# Editing a nanobody against a helix-turn-helix protein

The target was a helix-turn-helix type 11 domain-containing protein from Planctomycetota.

Target sequence: MADIFSVEKSQLRRLMTLCRHLQPKTGTPMSQLMAKGKASRRTIYRDFVSLKEFGIKVELCQGGYYIRQSTAKCKQMFVDSLRKSLDKLIASCM

Starting nanobody, numbered sequentially along the chain: QVQLQESGGGLVQAGGSLRLSCAASGRDLDFYVMGWFRQAPGKEREFVAAILLIGGITNYADSVKGRFTISRDNAKNTVYLQMNSLKPEDTAVYYCAAVDFFRGRRGFDYWGQGTQVTVSS

Predicted structure:
Amino acid sequence: MADIFSVEKSQLRRLMTLCRHLQPKTGTPMSQLMAKGKASRRTIYRDFVSLKEFGIKVELCQGGYYIRQSTAKCKQMFVDSLRKSLDKLIASCM
Amino acid sequence: QVQLQESGGGLVQAGGSLRLSCAASGRDLDFYVMGWFRQAPGKEREFVAAILLIGGITNYADSVKGRFTISRDNAKNTVYLQMNSLKPEDTAVYYCAAVDFFRGRRGFDYWGQGTQVTVSS
Repeated sequence: MADIFSVEKSQLRRLMTLCRHLQPKTGTPMSQLMAKGKASRRTIYRDFVSLKEFGIKVELCQGGYYIRQSTAKCKQMFVDSLRKSLDKLIASCM
Repeated sequence: QVQLQESGGGLVQAGGSLRLSCAASGRDLDFYVMGWFRQAPGKEREFVAAILLIGGITNYADSVKGRFTISRDNAKNTVYLQMNSLKPEDTAVYYCAAVDFFRGRRGFDYWGQGTQVTVSS
């Protein structure tokens, strides 16, 4: 599971946005993901690598990209990673 | 840049309850951790509870688990510490603290002035 401290704040916000727009099984075109994420193609592909490290595999079909996890499941997976990082921060303060 | 104001301290009998509040001023606090520390006379400041504002993820010191609850107002940058089953050893000055989760790597950067909690036996 990815260490949340390795993911910058702006990237985390974009990952959450991408998960919402990767829901249709018909796929979402890269151009739309770039627009919604306000990011370059290279950045979106890097985000796909980051999503895989959270356990979210981005798949490709004729209409573009999609994921199998619901938005709620994605949020839970991000919450789990944030909890681990919060525990580390608090331990460093004790 | 971030200012913290505690309220809700006071005198309470052992076994009683008290609720502390901490209002944070500032913008873009979604990724802030807010928490409570306490310091009794002659002792080092110790961690009590924290909440990561995005997601409501909490962490508690062992000494307060099951008795204290940290929460946030969904519409505001305000956190609460509900303190139940209070004991004399909970007597301390309680400090609200905050840090940007992604920028603060060595602990908390912002601190309130403190509010006194006194638990009489």

All structures and rankings came from computational prediction of the interface, not from measurement.

## CDR contacts with the target's helices

The first mutant changed the nanobody's F to I at position 31 and I to L at position 57, and ranked level with its parent, the starting design. In CDR1, F31 had rested against target K9, L12 and R13, whereas I31 only grazed K9 and R13. In CDR2, L57 kept target V79, L82 and R83 but lost L86. Neither edit was kept, since only a higher-ranking mutant replaced the parent.

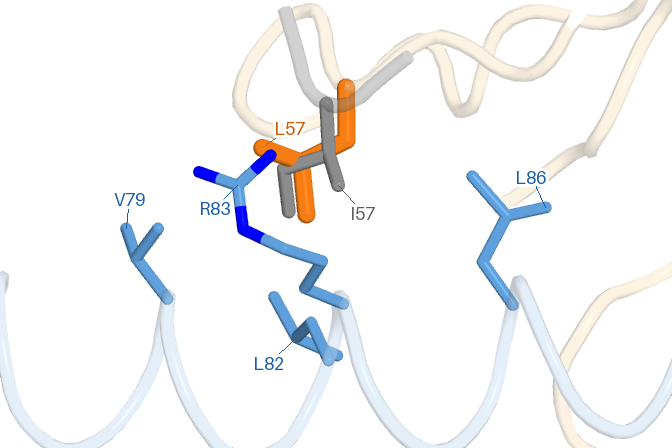
I to L at position 57 beside target V79, L82, R83 and L86, with the old side chain gray, the new one orange and target residues blue. Dashes in these pictures mark polar contacts in a single prediction; only those that persist from model to model count as bonds in the text.

Two CDR3 edits, F to Y at position 101 and F to W at position 108, together ranked lower. F101 had lain against target I4, F5, L82, S85 and L86, and F108 against I90 and C93. The mutant could not be placed reliably; added polarity or bulk may have suited these largely nonpolar patches poorly.

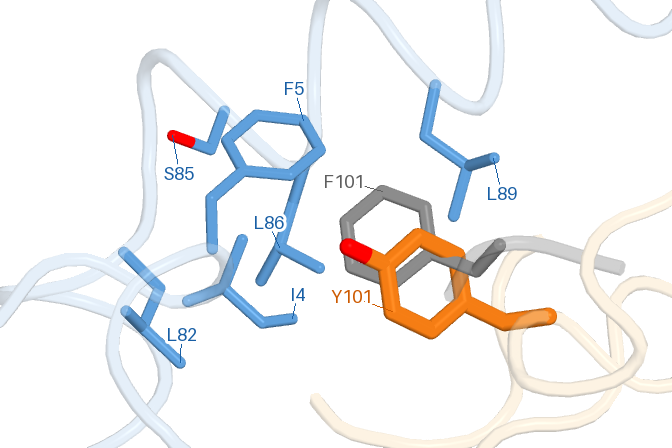
F to Y at position 101, with target I4, F5, L82, S85 and L86.

Changing I to T at position 57 lowered the rank. Isoleucine had covered target V79, L82, R83 and L86. The new contacts were uncertain, but a smaller, polar threonine probably covered that greasy surface less well than isoleucine or leucine.

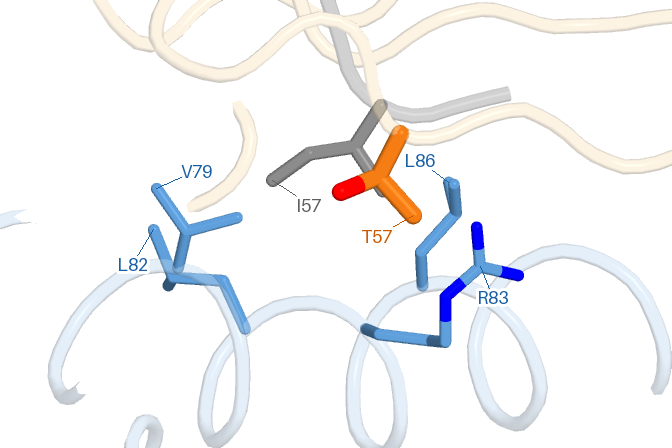
I to T at position 57, with target V79, L82, R83 and L86.

Combining I to T at position 57 with T to I at position 58 ranked far lower, leaving the arrangement unresolved. The second edit apparently deepened the loss. Binder T58 had hydrogen-bonded to target R83 through its backbone, which isoleucine shares, so that contact alone did not explain why.

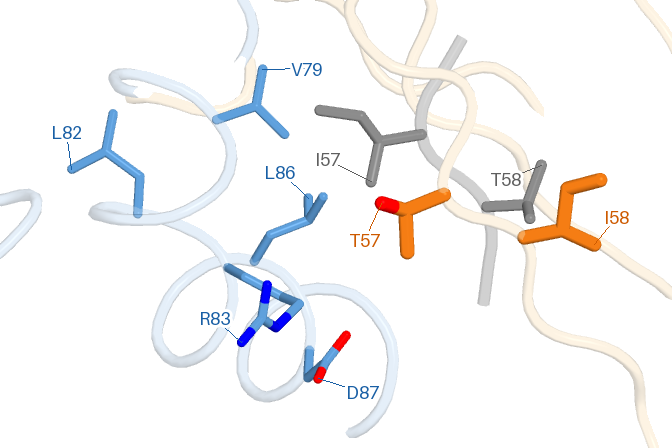
I to T at position 57 and T to I at position 58, near target R83, L86 and D87.

With L to W at position 52 and I to E at position 57, the mutant fell far below the parent. Both original residues had touched target L82, and no dependable complex emerged without them. A bulky ring or a charge among hydrophobic side chains could have been responsible.

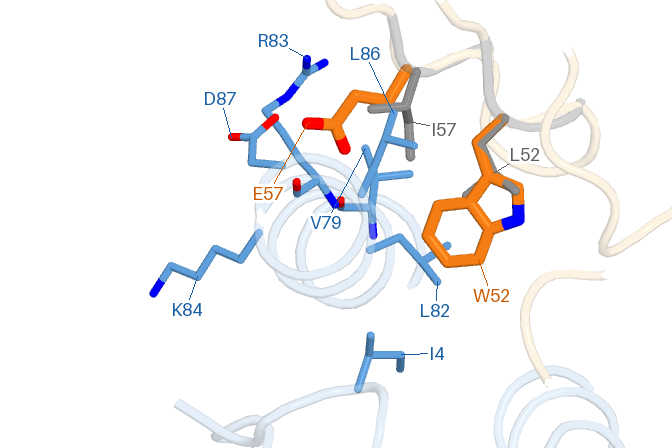
L to W at position 52 and I to E at position 57, overlaid on the parent's pose near target V79, L82 and R83.

G to E at position 107 left the rank essentially unchanged. The CDR3 glycine had brushed target L89 and C93, and glutamate brushed only C93, suggesting a peripheral site. Binder D30 gained a salt bridge to target R13, and binder R106 met target S92, without evident benefit.

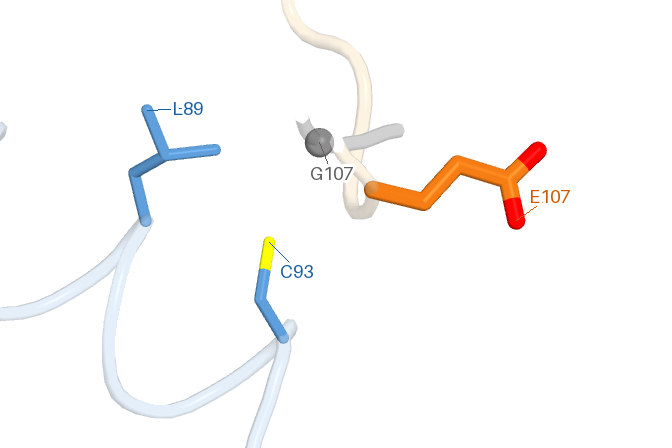
G to E at position 107, with target L89 and C93.

A mutant carrying V to S at position 33 and F to I at position 102 ranked lower. V33 had contacted target L86 and L89, while F102 had leaned on target K9. The new geometry was unclear, but either edit could have removed useful nonpolar surface.

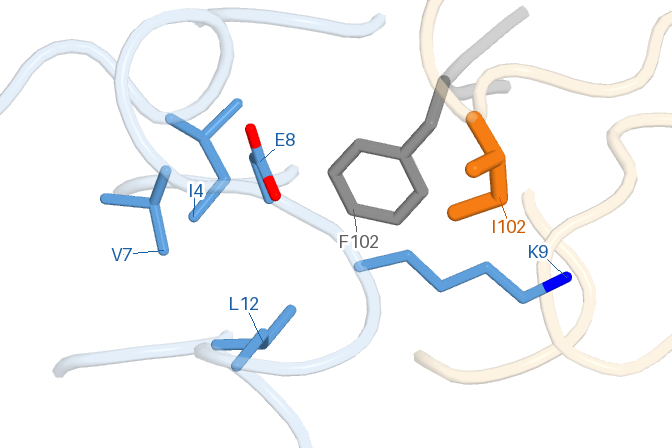
F to I at position 102, overlaid on the parent's pose near target V7, K9 and L12.

The single edit F to N at position 108 ranked far lower and gave no trustworthy placement. Small, polar asparagine presumably could not replace the ring's coverage of target I90 and C93.

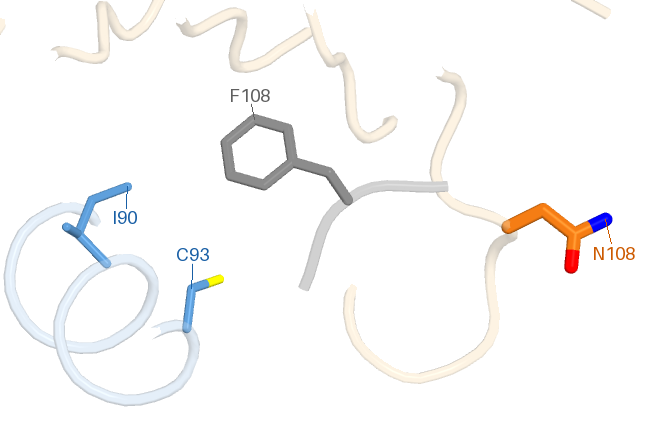
F to N at position 108, overlaid on the parent's pose near target I90 and C93.

L to Q at position 52, paired with I to W at position 57, also ranked far lower. The parent's aliphatic pair had fitted around target L82, while the mutant's contacts could not be established. Glutamine's polarity, tryptophan's size or both may have spoiled that fit.

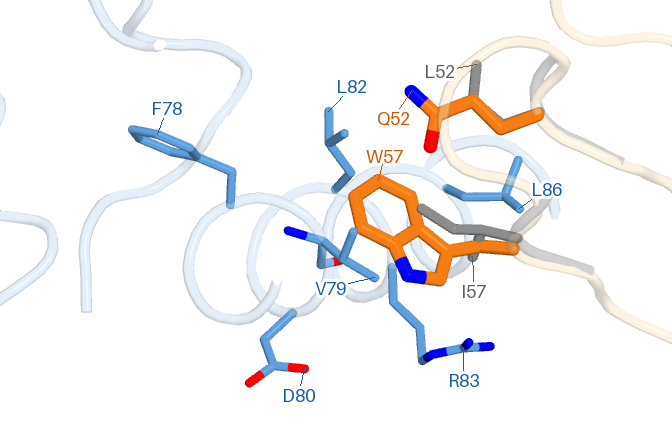
L to Q at position 52 and I to W at position 57, overlaid on the parent's pose near target V79, L82 and L86.

## CDR3 and the target's N-terminal segment

On its own, F to Y at position 101 ranked lower. Tyrosine added just a hydroxyl to the ring that had sat among target I4, F5, L82, S85 and L86. Burying that group was plausibly costly, although the predicted complex was too uncertain to show it.

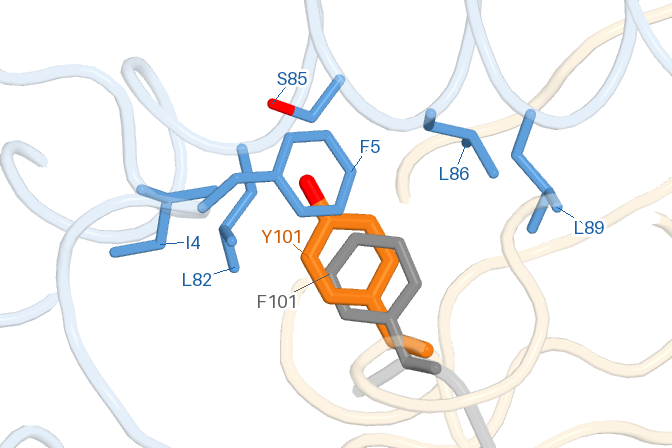
F to Y at position 101, with target I4, F5, L82, S85 and L86.

The rank also dropped with D to Y at position 100 and F to L at position 102. Both parent residues had engaged target K9, D100 through a salt bridge and F102 through packing. No reliable arrangement was found; the missing charge or the missing phenyl ring might have mattered.

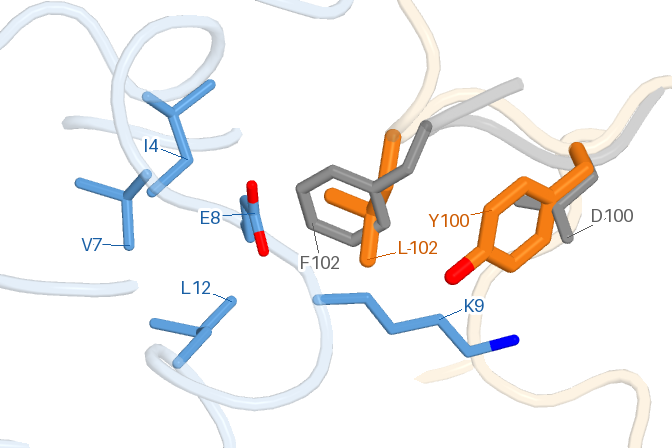
D to Y at position 100 and F to L at position 102, overlaid on the parent's pose near target E8, K9 and L12.

F to W at position 102 ranked higher, and this mutant became the parent. Where phenylalanine had rested only on target K9, tryptophan reached I4, F5, K9 and L12 and hydrogen-bonded to the backbone of V7. Its indole offers both a broader surface and an NH donor, which likely explained the gain. Phenylalanine, isoleucine and leucine offer neither.

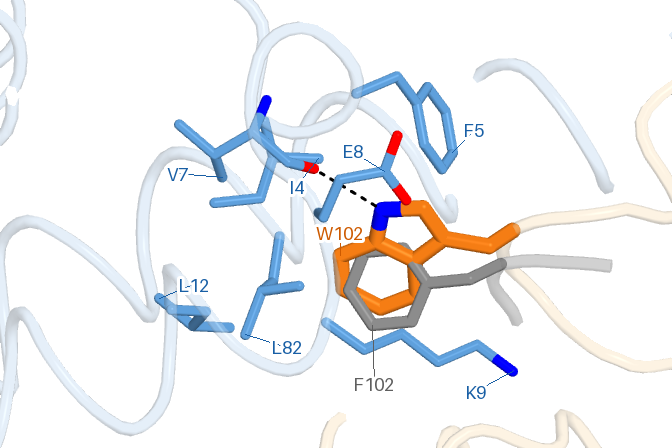
F to W at position 102, with target I4, F5, V7, K9 and L12.

Adding G to V at position 55 and F to L at position 101 raised the rank again, and both edits joined W102 in the parent. Glycine had made no steady contact, but V55 met target V79 and L82, taking over V79 from binder I57. L101 kept target F5 and S85 while giving up L82, L86 and L89. Elsewhere, binder F31 gained target L12 and binder F108 gained target L89. The packing seemed to have redistributed favorably, though neither edit could be credited alone.

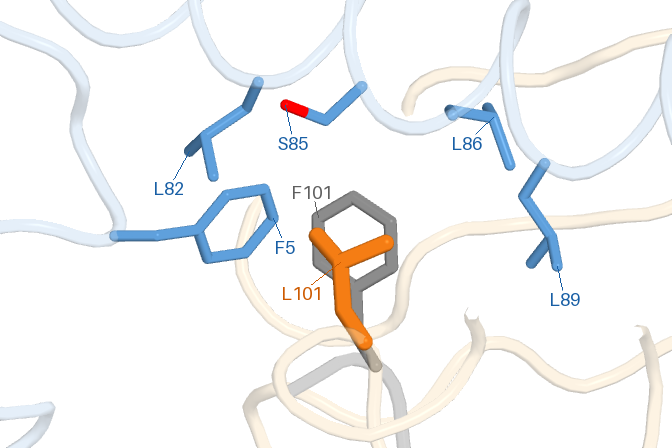
F to L at position 101, with target F5, L82, S85, L86 and L89.

## CDR1 and neighboring CDR3 positions

V to I at position 33 with R to S at position 106 ranked alongside the new parent and was not kept. I33 touched target L86 and L89, just as valine had. R106 had lacked a steady partner, and serine merely skimmed target S92.

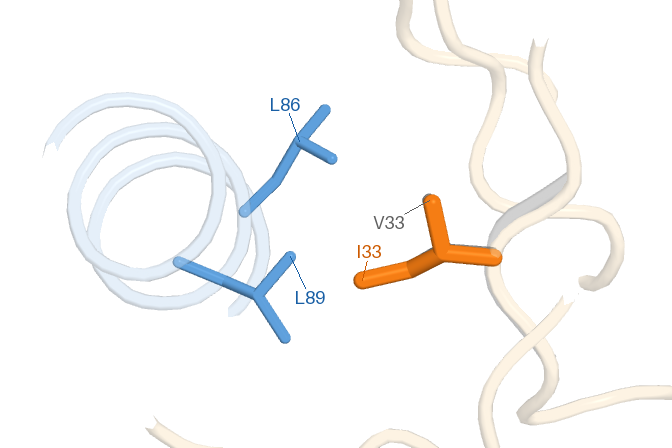
V to I at position 33, with target L86 and L89.

Alone, V to I at position 33 again made no real difference to the rank, and the parent stayed. Contacts with target L86 and L89 persisted, and binder V99 also reached L89. The site appeared to tolerate an extra carbon without rewarding it.

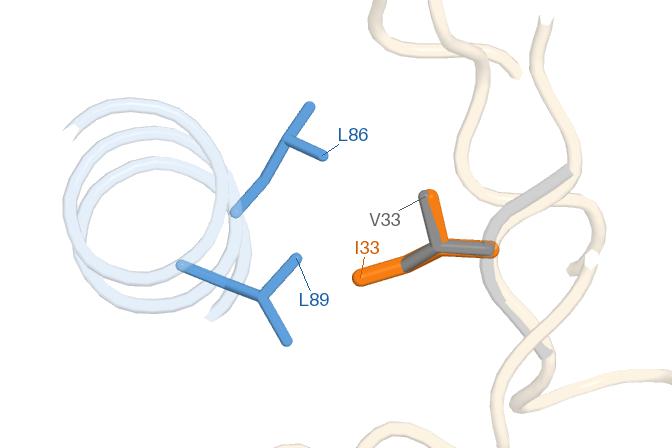
V to I at position 33, beside target L86 and L89.

Changing D to I at position 30 and L to W at position 101 sent the rank far lower. D30's salt bridge with target R13 gave way to a glancing touch, and binder F31 lost target L12. W101 added target I4 and L82 to F5 and S85, so wider contact at one position did not ensure a better interface.

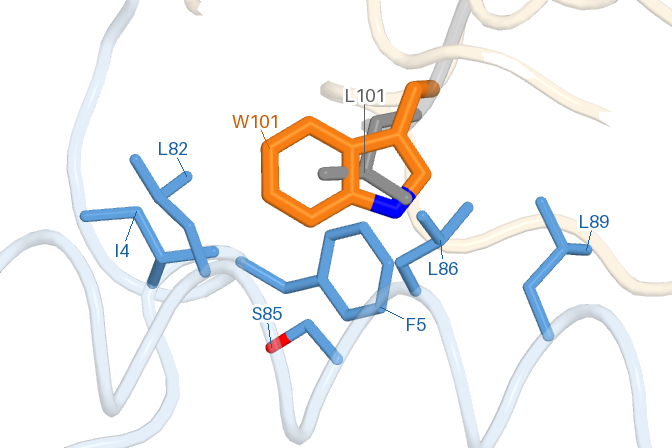
L to W at position 101, with target I4, F5, L82 and S85.

F to P at position 31 plus L to I at position 101 likewise ranked far lower. Proline maintained none of F31's contacts with target K9, L12 and R13, while I101 lost target F5 and only grazed S85 and L86. Binder A50 also left target I90, and binder D100 lost its salt bridge to target K9, suggesting a widespread disturbance.

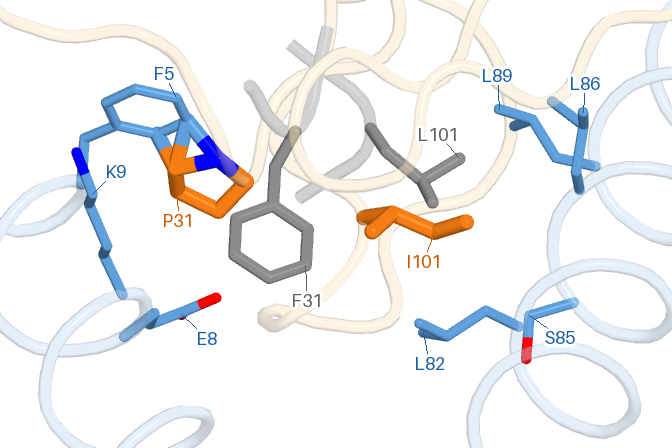
F to P at position 31 and L to I at position 101, with target F5, K9, S85 and L86.

A mutant with F to R at position 31 and V to N at position 33 ranked far below the parent. Its placement was uncertain. Arginine may have been repelled by target K9 and R13, where the ring had lain, and asparagine may have matched target L86 and L89 poorly.

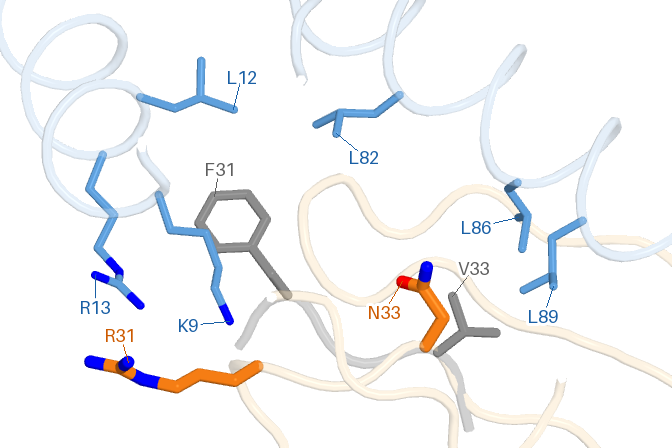
F to R at position 31 and V to N at position 33, overlaid on the parent's pose near target K9, R13, L86 and L89.

## The whole interface

The best design carried G to V at position 55, F to L at position 101 and F to W at position 102. It ranked far higher than the start, and its interface was predicted with moderate confidence.

Final sequence: QVQLQESGGGLVQAGGSLRLSCAASGRDLDFYVMGWFRQAPGKEREFVAAILLIVGITNYADSVKGRFTISRDNAKNTVYLQMNSLKPEDTAVYYCAAVDLWRGRRGFDYWGQGTQVTVSS

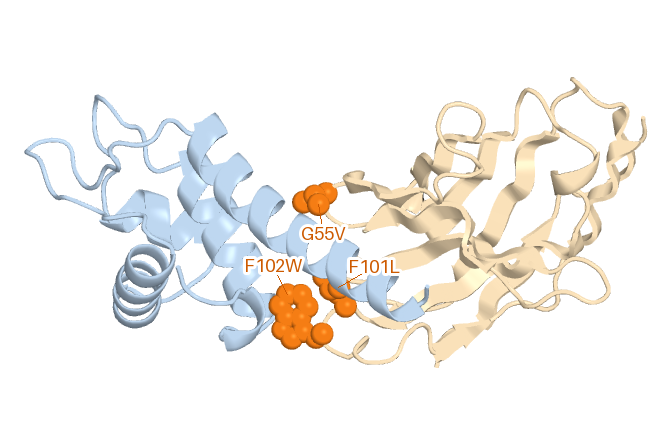
The final complex, with the target pale blue, the binder pale orange and side chains that differ from the start as orange spheres.

The predictions favored hydrophobic coverage along the target's C-terminal helix: aliphatic binder residues at 52, 55 and 57, valine or isoleucine at 33, and phenylalanine at 108. Binder F37, F47, A50 and N59 extended that surface, with N59 hydrogen-bonding to target D87, but were never varied.

At the target's N-terminal segment, they favored binder W102 for its breadth and its hydrogen bond to the target backbone, and L101 when accompanied by V55. Acidic binder D30 and D100 paired with target R13 and K9, beside a nonpolar binder residue at 31.

The clearest things to avoid were polar replacements at binder positions 57 and 108 and tyrosine at 101. Paired edits argued less directly against polar residues at 33 or 52, tryptophan at 52, 57, 101 or 108, proline or arginine at 31, and removing either salt bridge.